User: The target is a SprT-like domain-containing protein from Fipvunavirus.

Target sequence: MFYKKIHRLPIYDSHLFQVIVGDETDKINKAINQNQEDYFASCWRNSHGPRRLKCITIVLDPTDKNNLITAGIIAHECIHAKNMLFEKIGFKPKVDNDEAEAYFMEYLVNYVTDFVNKVREKEATLKDKKDGDTRE

Starting nanobody, numbered sequentially along its chain: QVKLQQSGGGLVQPGGSLRLSCAASESVSRIMTEGWYRQAPGNQRELVATIFLGRVPHYADSVKGRFTISRDNAKNTVYLQMNNLEPGDTAVYYCNLNLFAPPPSIDEYWGQGTQVTVSS

In silico complex, binder last:
Amino acid sequence: MFYKKIHRLPIYDSHLFQVIVGDETDKINKAINQNQEDYFASCWRNSHGPRRLKCITIVLDPTDKNNLITAGIIAHECIHAKNMLFEKIGFKPKVDNDEAEAYFMEYLVNYVTDFVNKVREKEATLKDKKDGDTRE
Amino acid sequence: QVKLQQSGGGLVQPGGSLRLSCAASESVSRIMTEGWYRQAPGNQRELVATIFLGRVPHYADSVKGRFTISRDNAKNTVYLQMNNLEPGDTAVYYCNLNLFAPPPSIDEYWGQGTQVTVSS
Repeated sequence: MFYKKIHRLPIYDSHLFQVIVGDETDKINKAINQNQEDYFASCWRNSHGPRRLKCITIVLDPTDKNNLITAGIIAHECIHAKNMLFEKIGFKPKVDNDEAEAYFMEYLVNYVTDFVNKVREKEATLKDKKDGDTRE
Repeated sequence: QVKLQQSGGGLVQPGGSLRLSCAASESVSRIMTEGWYRQAPGNQRELVATIFLGRVPHYADSVKGRFTISRDNAKNTVYLQMNNLEPGDTAVYYCNLNLFAPPPSIDEYWGQGTQVTVSS
């Protein structure tokens, strides 16, 4: 499978935020300009498209039988994405004043979770259609 | 539904100062970005100043050192203090607010616009 969702974050230094869900390593490598042999869960800075727009990409492989895409895995990658953006724009988190950071993390985690769930629903429909021709 | 009401524009001589205000119709939380854009006749709307997550201000190069963005949380109001105004600052100024909506959405709001004219 290879699914992606991408959008522009509405900030002054335009960043694209991309989520890739799948296991097609060659397509993933091409999409994020990487040369990995496999993926499970990772977060990358990459250039997107012919204009080389700044992009932050989370890659998740839900097909790994030994590792599940849990809420904890999603949060793990989202904190990397947040920190990559904050470093670029000069946002310095404060432990004693973190409500705005918490809202941003809530947004990121829910964005990724919603997309992962939509991919799961689509894959379940495709599996039912494929298996519907068997009597087993 | 949040509404943004702008005030504080007008006519000023070069070297003068103005303060723009943008008041939200209700208390707002969950702010991703807030700020000011401007549009001169025949031009695209351009960024003037923003605040990210209530803490990181950013300014267009053309206004750095002259303009200051700030927020009064008690009044639900964002300000743009404009000092040492130049004829090139003549534009309609728009305030902008982006809120974290019910996930995963961002709700975008714009004020009605305020004319600033800098002429001798």

Reply: All structures and binding effects here are model predictions, so experiments might show something different.

User: The first design changes the binder's T to N at position 50 and L to K at position 53, both in CDR2, and S to R at position 105 in CDR3. Give me a call: keep, cut, or indifferent?

Reply: Cut; predicted binding worsens. Neither this design nor its parent, the starting nanobody, has a reliable placement on the target, so contacts cannot explain the loss.

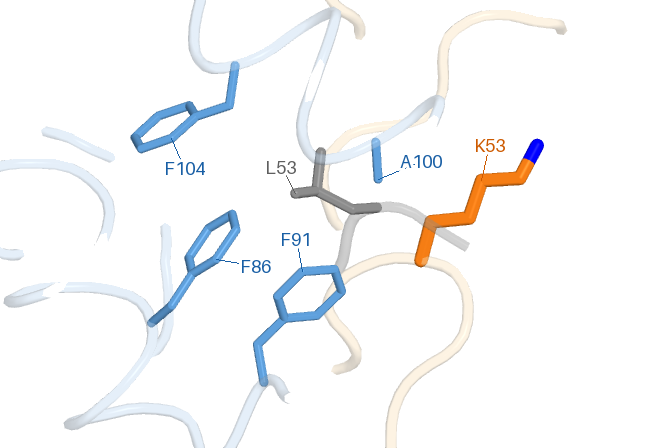
L to K at position 53 near target F86, F91, A100 and F104, with the old side chain gray, the new one orange and target residues blue. In every panel, a dashed line is a polar contact in that particular model; some don't hold up in repeat predictions, and the text doesn't count them.

User: Does T to S at position 33, in CDR1, tend to improve or spoil binding?

Reply: It seems to do neither in the predictions, so the parent stays. Serine keeps the hydroxyl and drops a methyl group, and the binding position remains uncertain.

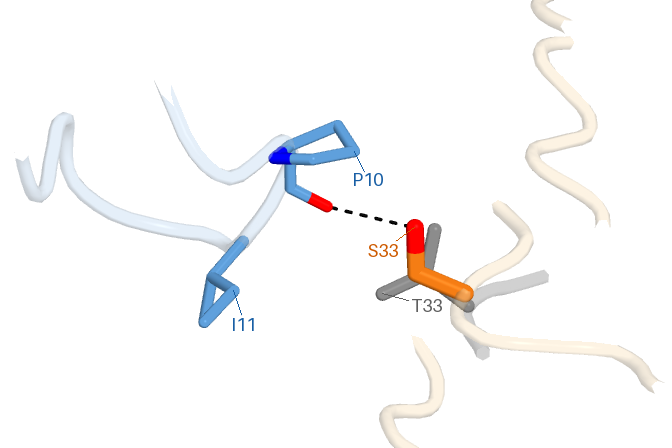
T to S at position 33, near target P10 and I11.

User: Describe the change in predicted affinity from I to G at position 106, in CDR3.

Reply: Predicted affinity falls, and isoleucine stays. Glycine removes a hydrophobic side chain and may loosen the loop, but without a dependable complex that is a guess.

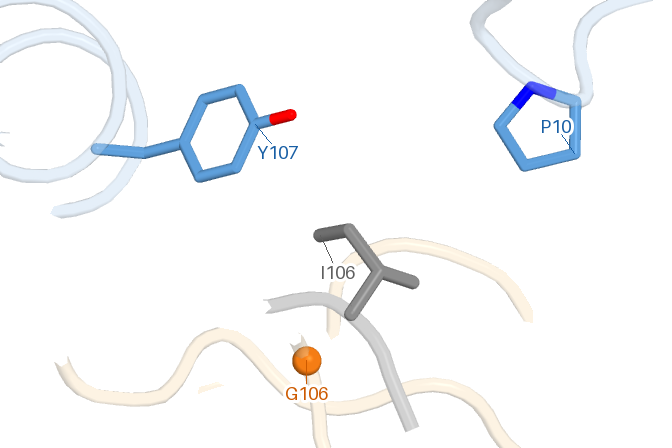
I to G at position 106, near target P10 and Y107.

User: Keep, cut, or indifferent on S to N at position 29 in CDR1, T to E at position 33 and I to V at position 106?

Reply: Indifferent; predicted binding is flat, and none is carried forward. The nanobody still has no settled position from which to read contacts.

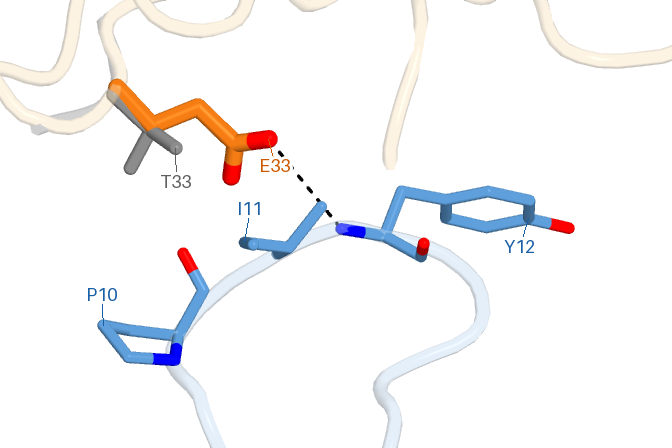
T to E at position 33, near target P10, I11 and Y12.

User: Do M to F at position 32 in CDR1 and F to Y at position 52 in CDR2 improve or spoil binding?

Reply: They greatly improve predicted binding, and this design becomes the parent. The complex is now well defined. Binder F32 lies against target P10, I11 and F104, while binder Y52 meets target I11 and I89 and hydrogen-bonds to the backbone of Y12. Both rings plausibly suit this hydrophobic surface, though this design alone cannot divide the credit.

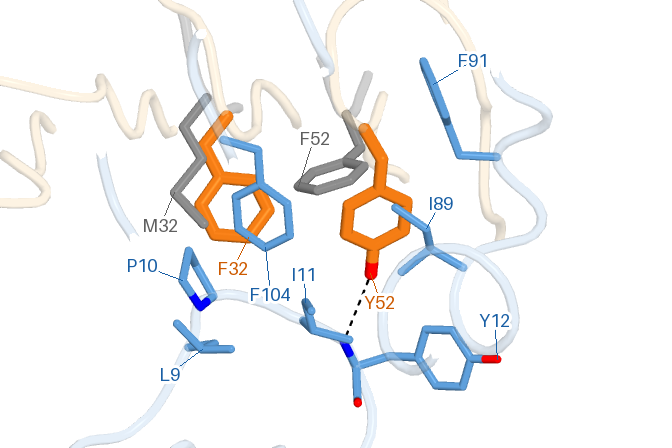
M to F at position 32 and F to Y at position 52, near target P10, I11, Y12, I89 and F104.

User: What happens to predicted affinity with Y back to F at position 52, removing the hydroxyl from the ring beside target I11, Y12 and I89?

Reply: It holds steady, and the parent keeps tyrosine. Phenylalanine loses the hydrogen bond but adds target L85, F86 and F91, while binder T33 gains a bond to the backbone of target P10. The hydroxyl looks dispensable here, which points to F32 as the main source of the previous gain.

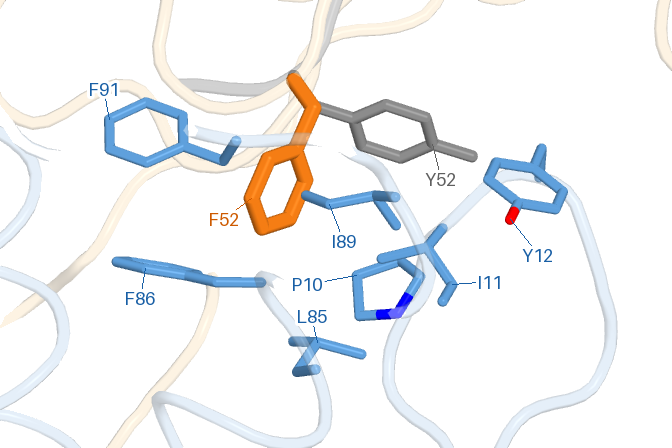
Y to F at position 52, near target I11, Y12, L85, F86, I89 and F91.

User: Next are V to A at position 56 in CDR2 and F to I at position 100 in CDR3. The valine touches target G90 and F91, and the phenylalanine touches target Y103, F104 and Y107. Your call?

Reply: Cut; predicted binding worsens sharply, and the nanobody can no longer be placed reliably. Shrinking both hydrophobic side chains may remove too much support, but neither can be blamed individually.

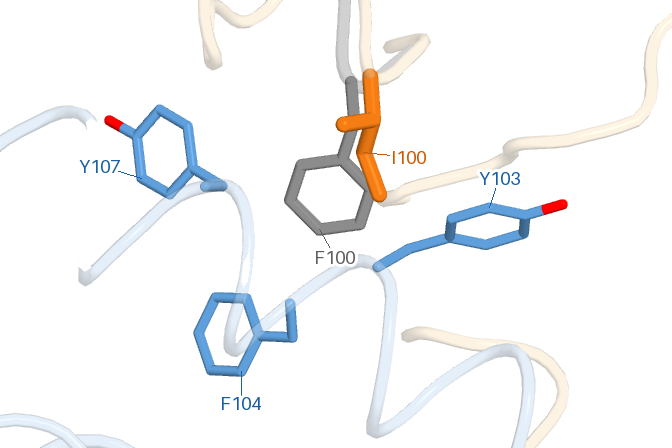
F to I at position 100, laid onto the parent's pose beside target Y103, F104 and Y107.

User: Consider L to F at position 53, R to D at position 55 in CDR2 and P to S at position 104 in CDR3. The leucine contacts target F86, I89, F91 and A100. The arginine touches target F91 and K94 and hydrogen-bonds to the backbone of K92 and N97. The proline meets target N110 and Y111. Does this improve or spoil binding?

Reply: It improves predicted binding, and all three enter the parent. Binder F53 keeps leucine's contacts and reaches target F104, while binder F32 shifts from target F104 to L85. Binder D55 touches only target F91. Binder S104 keeps proline's partners, and the backbone of neighbouring P103 now hydrogen-bonds to target N110. Fuller hydrophobic packing, less repulsion from target K94 and a more adaptable loop could each contribute.

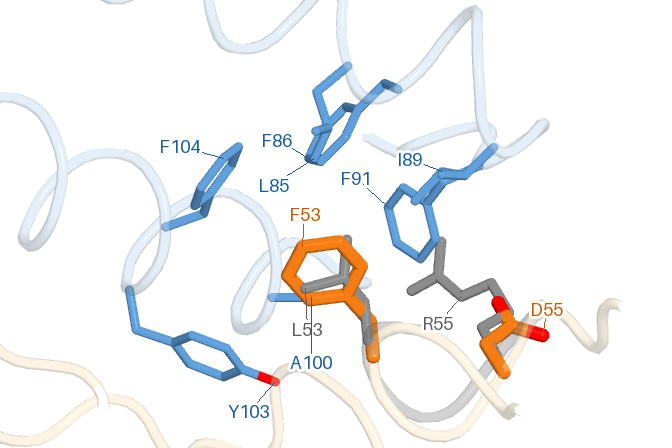
L to F at position 53 and R to D at position 55, near target F86, I89, F91, A100 and F104.

User: Describe the effect of F to Q at position 32, where the ring rests on target P10, I11 and L85.

Reply: Predicted affinity falls steeply, so phenylalanine stays. Glutamine retains only target P10. Its polar amide is probably a poor substitute for a ring among these nonpolar side chains.

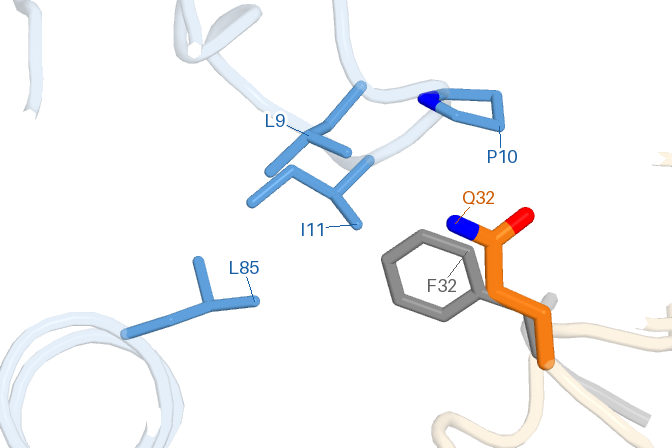
F to Q at position 32, near target L9, P10, I11 and L85.

User: Give me a call on S to Y at position 105, where serine just grazes target Y107.

Reply: Indifferent; predicted binding is flat, and the parent is unchanged. Tyrosine also only brushes target Y107, so its extra bulk apparently finds little to grip.

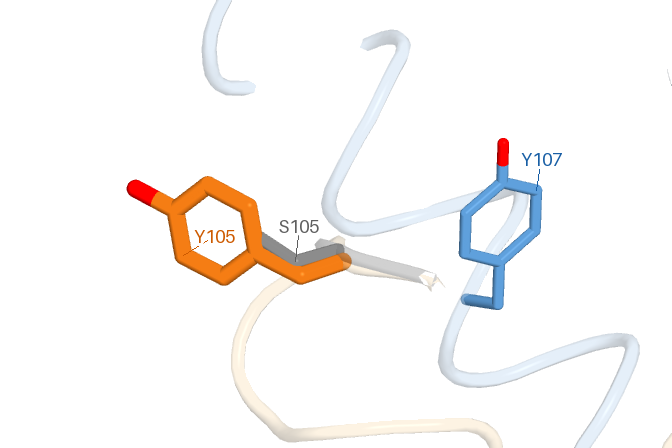
S to Y at position 105, beside target Y107.

User: In CDR1, take R to S at position 30 with T to L at position 33. The arginine lies against target Y103 and forms a salt bridge with E106; the threonine touches target P10. Does the pair help or harm?

Reply: It harms predicted binding badly and is dropped. Serine still touches target Y103 and leucine still touches target P10, but the salt bridge is gone. That loss is a plausible cause, although the bulkier leucine may share the blame.

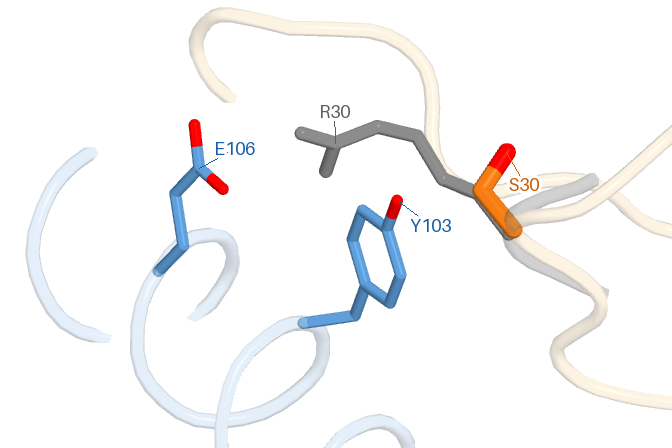
R to S at position 30, near target Y103 and E106.

User: How does predicted affinity respond to D to S at position 55 and I to N at position 106? The old residues contact target F91 and Y107, respectively.

Reply: It falls a long way, and the parent stands. Serine hardly reaches target F91, asparagine makes no lasting contact, and binder F53 loses target F104. Removing hydrophobic cover from target Y107 may matter, consistent with the earlier glycine result, but the replacements are not separated here.

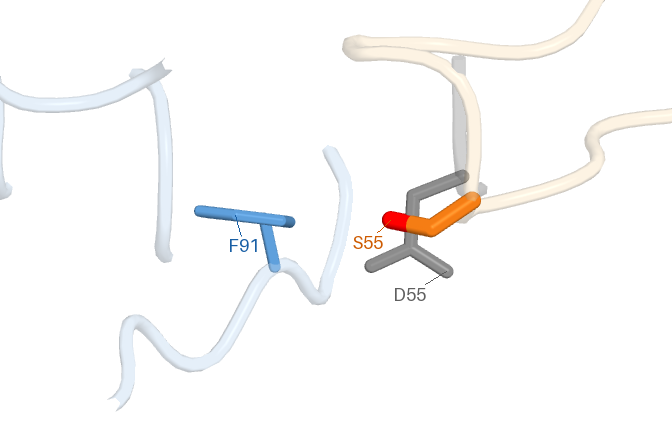
D to S at position 55, beside target F91.

User: Now Y to F at position 52, V to S at position 56 and S to P at position 104. The tyrosine touches target I11, Y12 and I89, with its bond to the Y12 backbone. The valine covers target G90 and F91, and the serine meets target N110 and Y111. Keep, cut, or indifferent?

Reply: Cut; predicted binding worsens. Binder F52 and P104 keep the same packing partners, but the hydrogen bonds to target Y12 and N110 disappear. Binder S56 only skims target F91, and binder D55 loses it. Since phenylalanine at position 52 is neutral in an earlier parent, the other replacements are likelier causes.

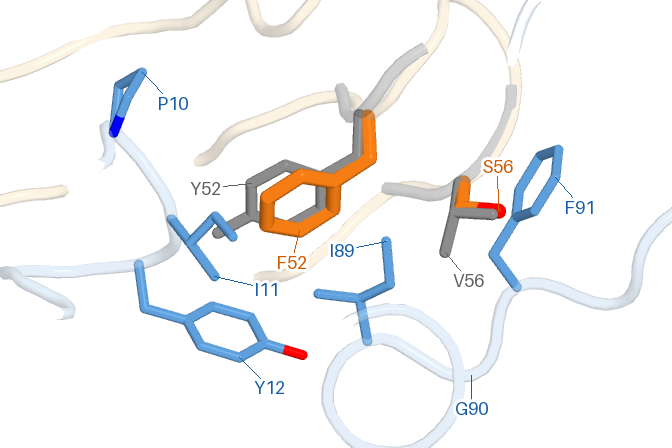
Y to F at position 52 and V to S at position 56, near target I11, Y12, I89, G90 and F91.

User: Another design has R to Y at position 30, V to Y at position 56 and S to Y at position 104. The old residues meet target Y103 and E106, G90 and F91, and N110 and Y111, respectively. Does it improve or spoil binding?

Reply: It spoils predicted binding severely and is discarded. Binder Y56 gains a hydrogen bond to the backbone of target K92, and binder Y104 gains one to target D114. However, the salt bridge to target E106 disappears, and binder F53 and D55 both lose target F91. The large rings may disturb more useful contacts than they add.

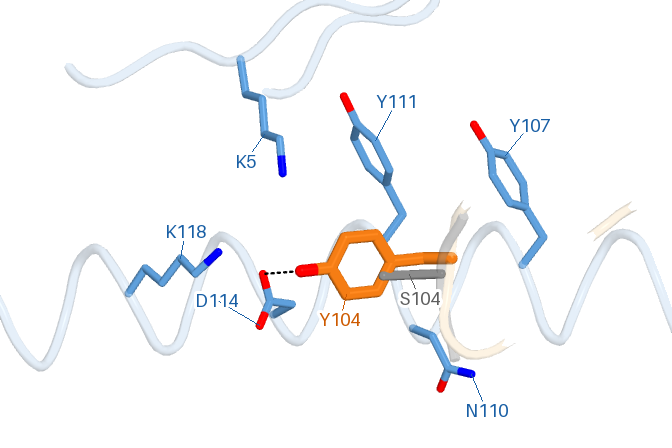
S to Y at position 104, near target N110, Y111 and D114.

User: Describe the change from F to I at position 100 alone. The ring sits against target Y103, F104 and Y107.

Reply: Predicted affinity rises, making this the parent. Isoleucine keeps the same partners, while binder F32 gains target F104 and binder I106 gains target P10. A smaller, branched side chain may let its neighbours settle closer. Its earlier failure comes with a different parent and a second replacement, so context appears to matter.

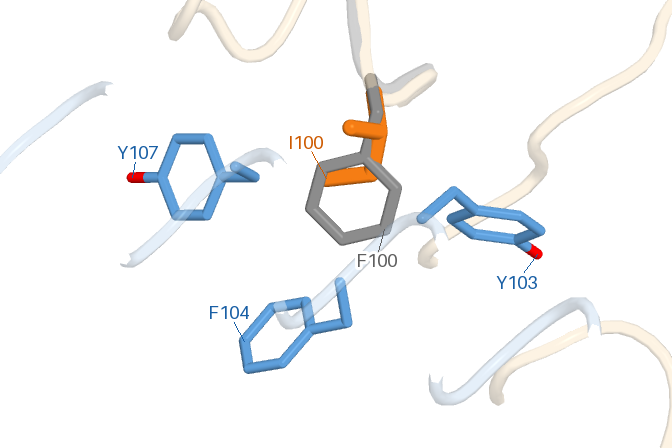
F to I at position 100, near target Y103, F104 and Y107.

User: What is your call on Y to N at position 52, F to Y at position 53 and I to M at position 106? The tyrosine contacts target I11, Y12 and I89; the phenylalanine, target F86, I89, F91, A100, Y103 and F104; and the isoleucine, target P10 and Y107.

Reply: Cut; predicted binding worsens greatly, leaving no trustworthy pose. Losing the ring at position 52 or pushing a hydroxyl into the hydrophobic surroundings of position 53 could be costly, but no replacement is isolated.

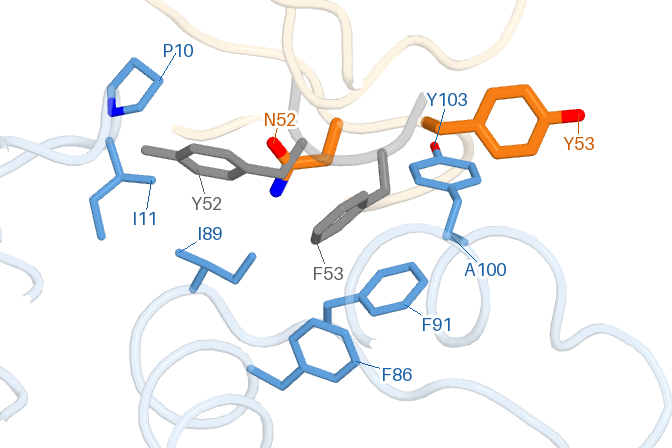
Y to N at position 52 and F to Y at position 53, laid onto the parent's pose near target I11, F86, I89, F91 and A100.

User: Does V to A at position 56 alone improve or spoil binding? Valine still touches target G90 and F91.

Reply: It seems to do neither in the predictions, so valine stays. Alanine loses target G90 but keeps F91, which may be enough. This design includes binder I100, so the pair that fails in an earlier parent is tolerated here; the contacts do not establish why.

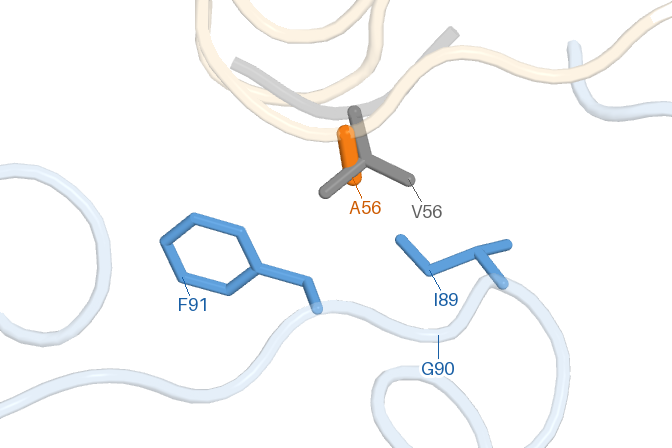
V to A at position 56, near target I89, G90 and F91.

User: Describe the change from R to I at position 30, where arginine rests on target Y103 and pairs with E106.

Reply: Predicted affinity falls, and arginine stays. Isoleucine still touches target Y103 but cannot form the salt bridge. Binder I31 also loses its backbone hydrogen bond to target Y103, and binder F53 loses contact with that residue. Together with the serine and tyrosine designs, this suggests that packing alone cannot replace a long, positively charged side chain here.

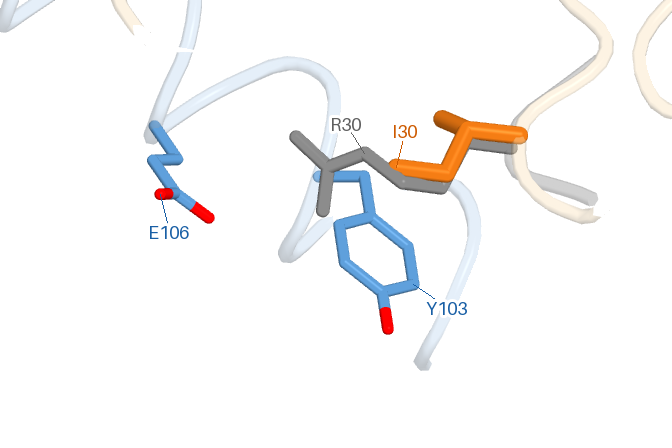
R to I at position 30, near target Y103 and E106.

User: Which design is best overall, and what does this target want from a binder?

Reply: The best carries M to F at position 32, F to Y at position 52, L to F at position 53, R to D at position 55, F to I at position 100 and P to S at position 104. It is predicted to bind far better than the start, with a confidently modelled interface.

Its sequence: QVKLQQSGGGLVQPGGSLRLSCAASESVSRIFTEGWYRQAPGNQRELVATIYFGDVPHYADSVKGRFTISRDNAKNTVYLQMNNLEPGDTAVYYCNLNLIAPPSSIDEYWGQGTQVTVSS

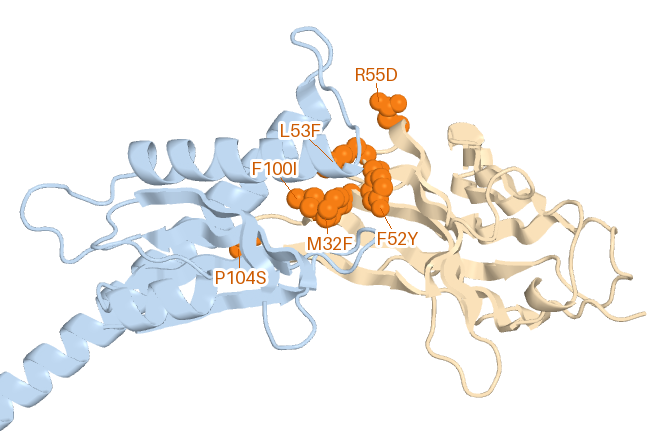
The whole final complex, with the target pale blue, the binder pale orange and side chains that differ from the start as orange spheres.

The predictions favor hydrophobic cover over the target's P10 to Y12 loop and the nearby helices. The clearest case is phenylalanine at binder position 32, against target P10, I11, L85 and F104. Position 52 accepts tyrosine or phenylalanine, and phenylalanine at 53 fits among target F86, I89 and F91. Isoleucines at binder positions 100 and 106 suit the surface around target Y107.

At the edges, the predictions favor arginine at binder position 30, opposite target E106. Binder D55 and S104 belong to a favorable combination with F53, though their separate contributions are unknown. Position 56 accepts valine or alanine in the final setting, and 105 tolerates serine or tyrosine.

They disfavor glutamine at position 32, glycine at 106 and loss of the arginine at 30. Combinations that make the hydrophobic contacts more polar, or add several bulky rings around the edge, also fare poorly, even when new hydrogen bonds appear.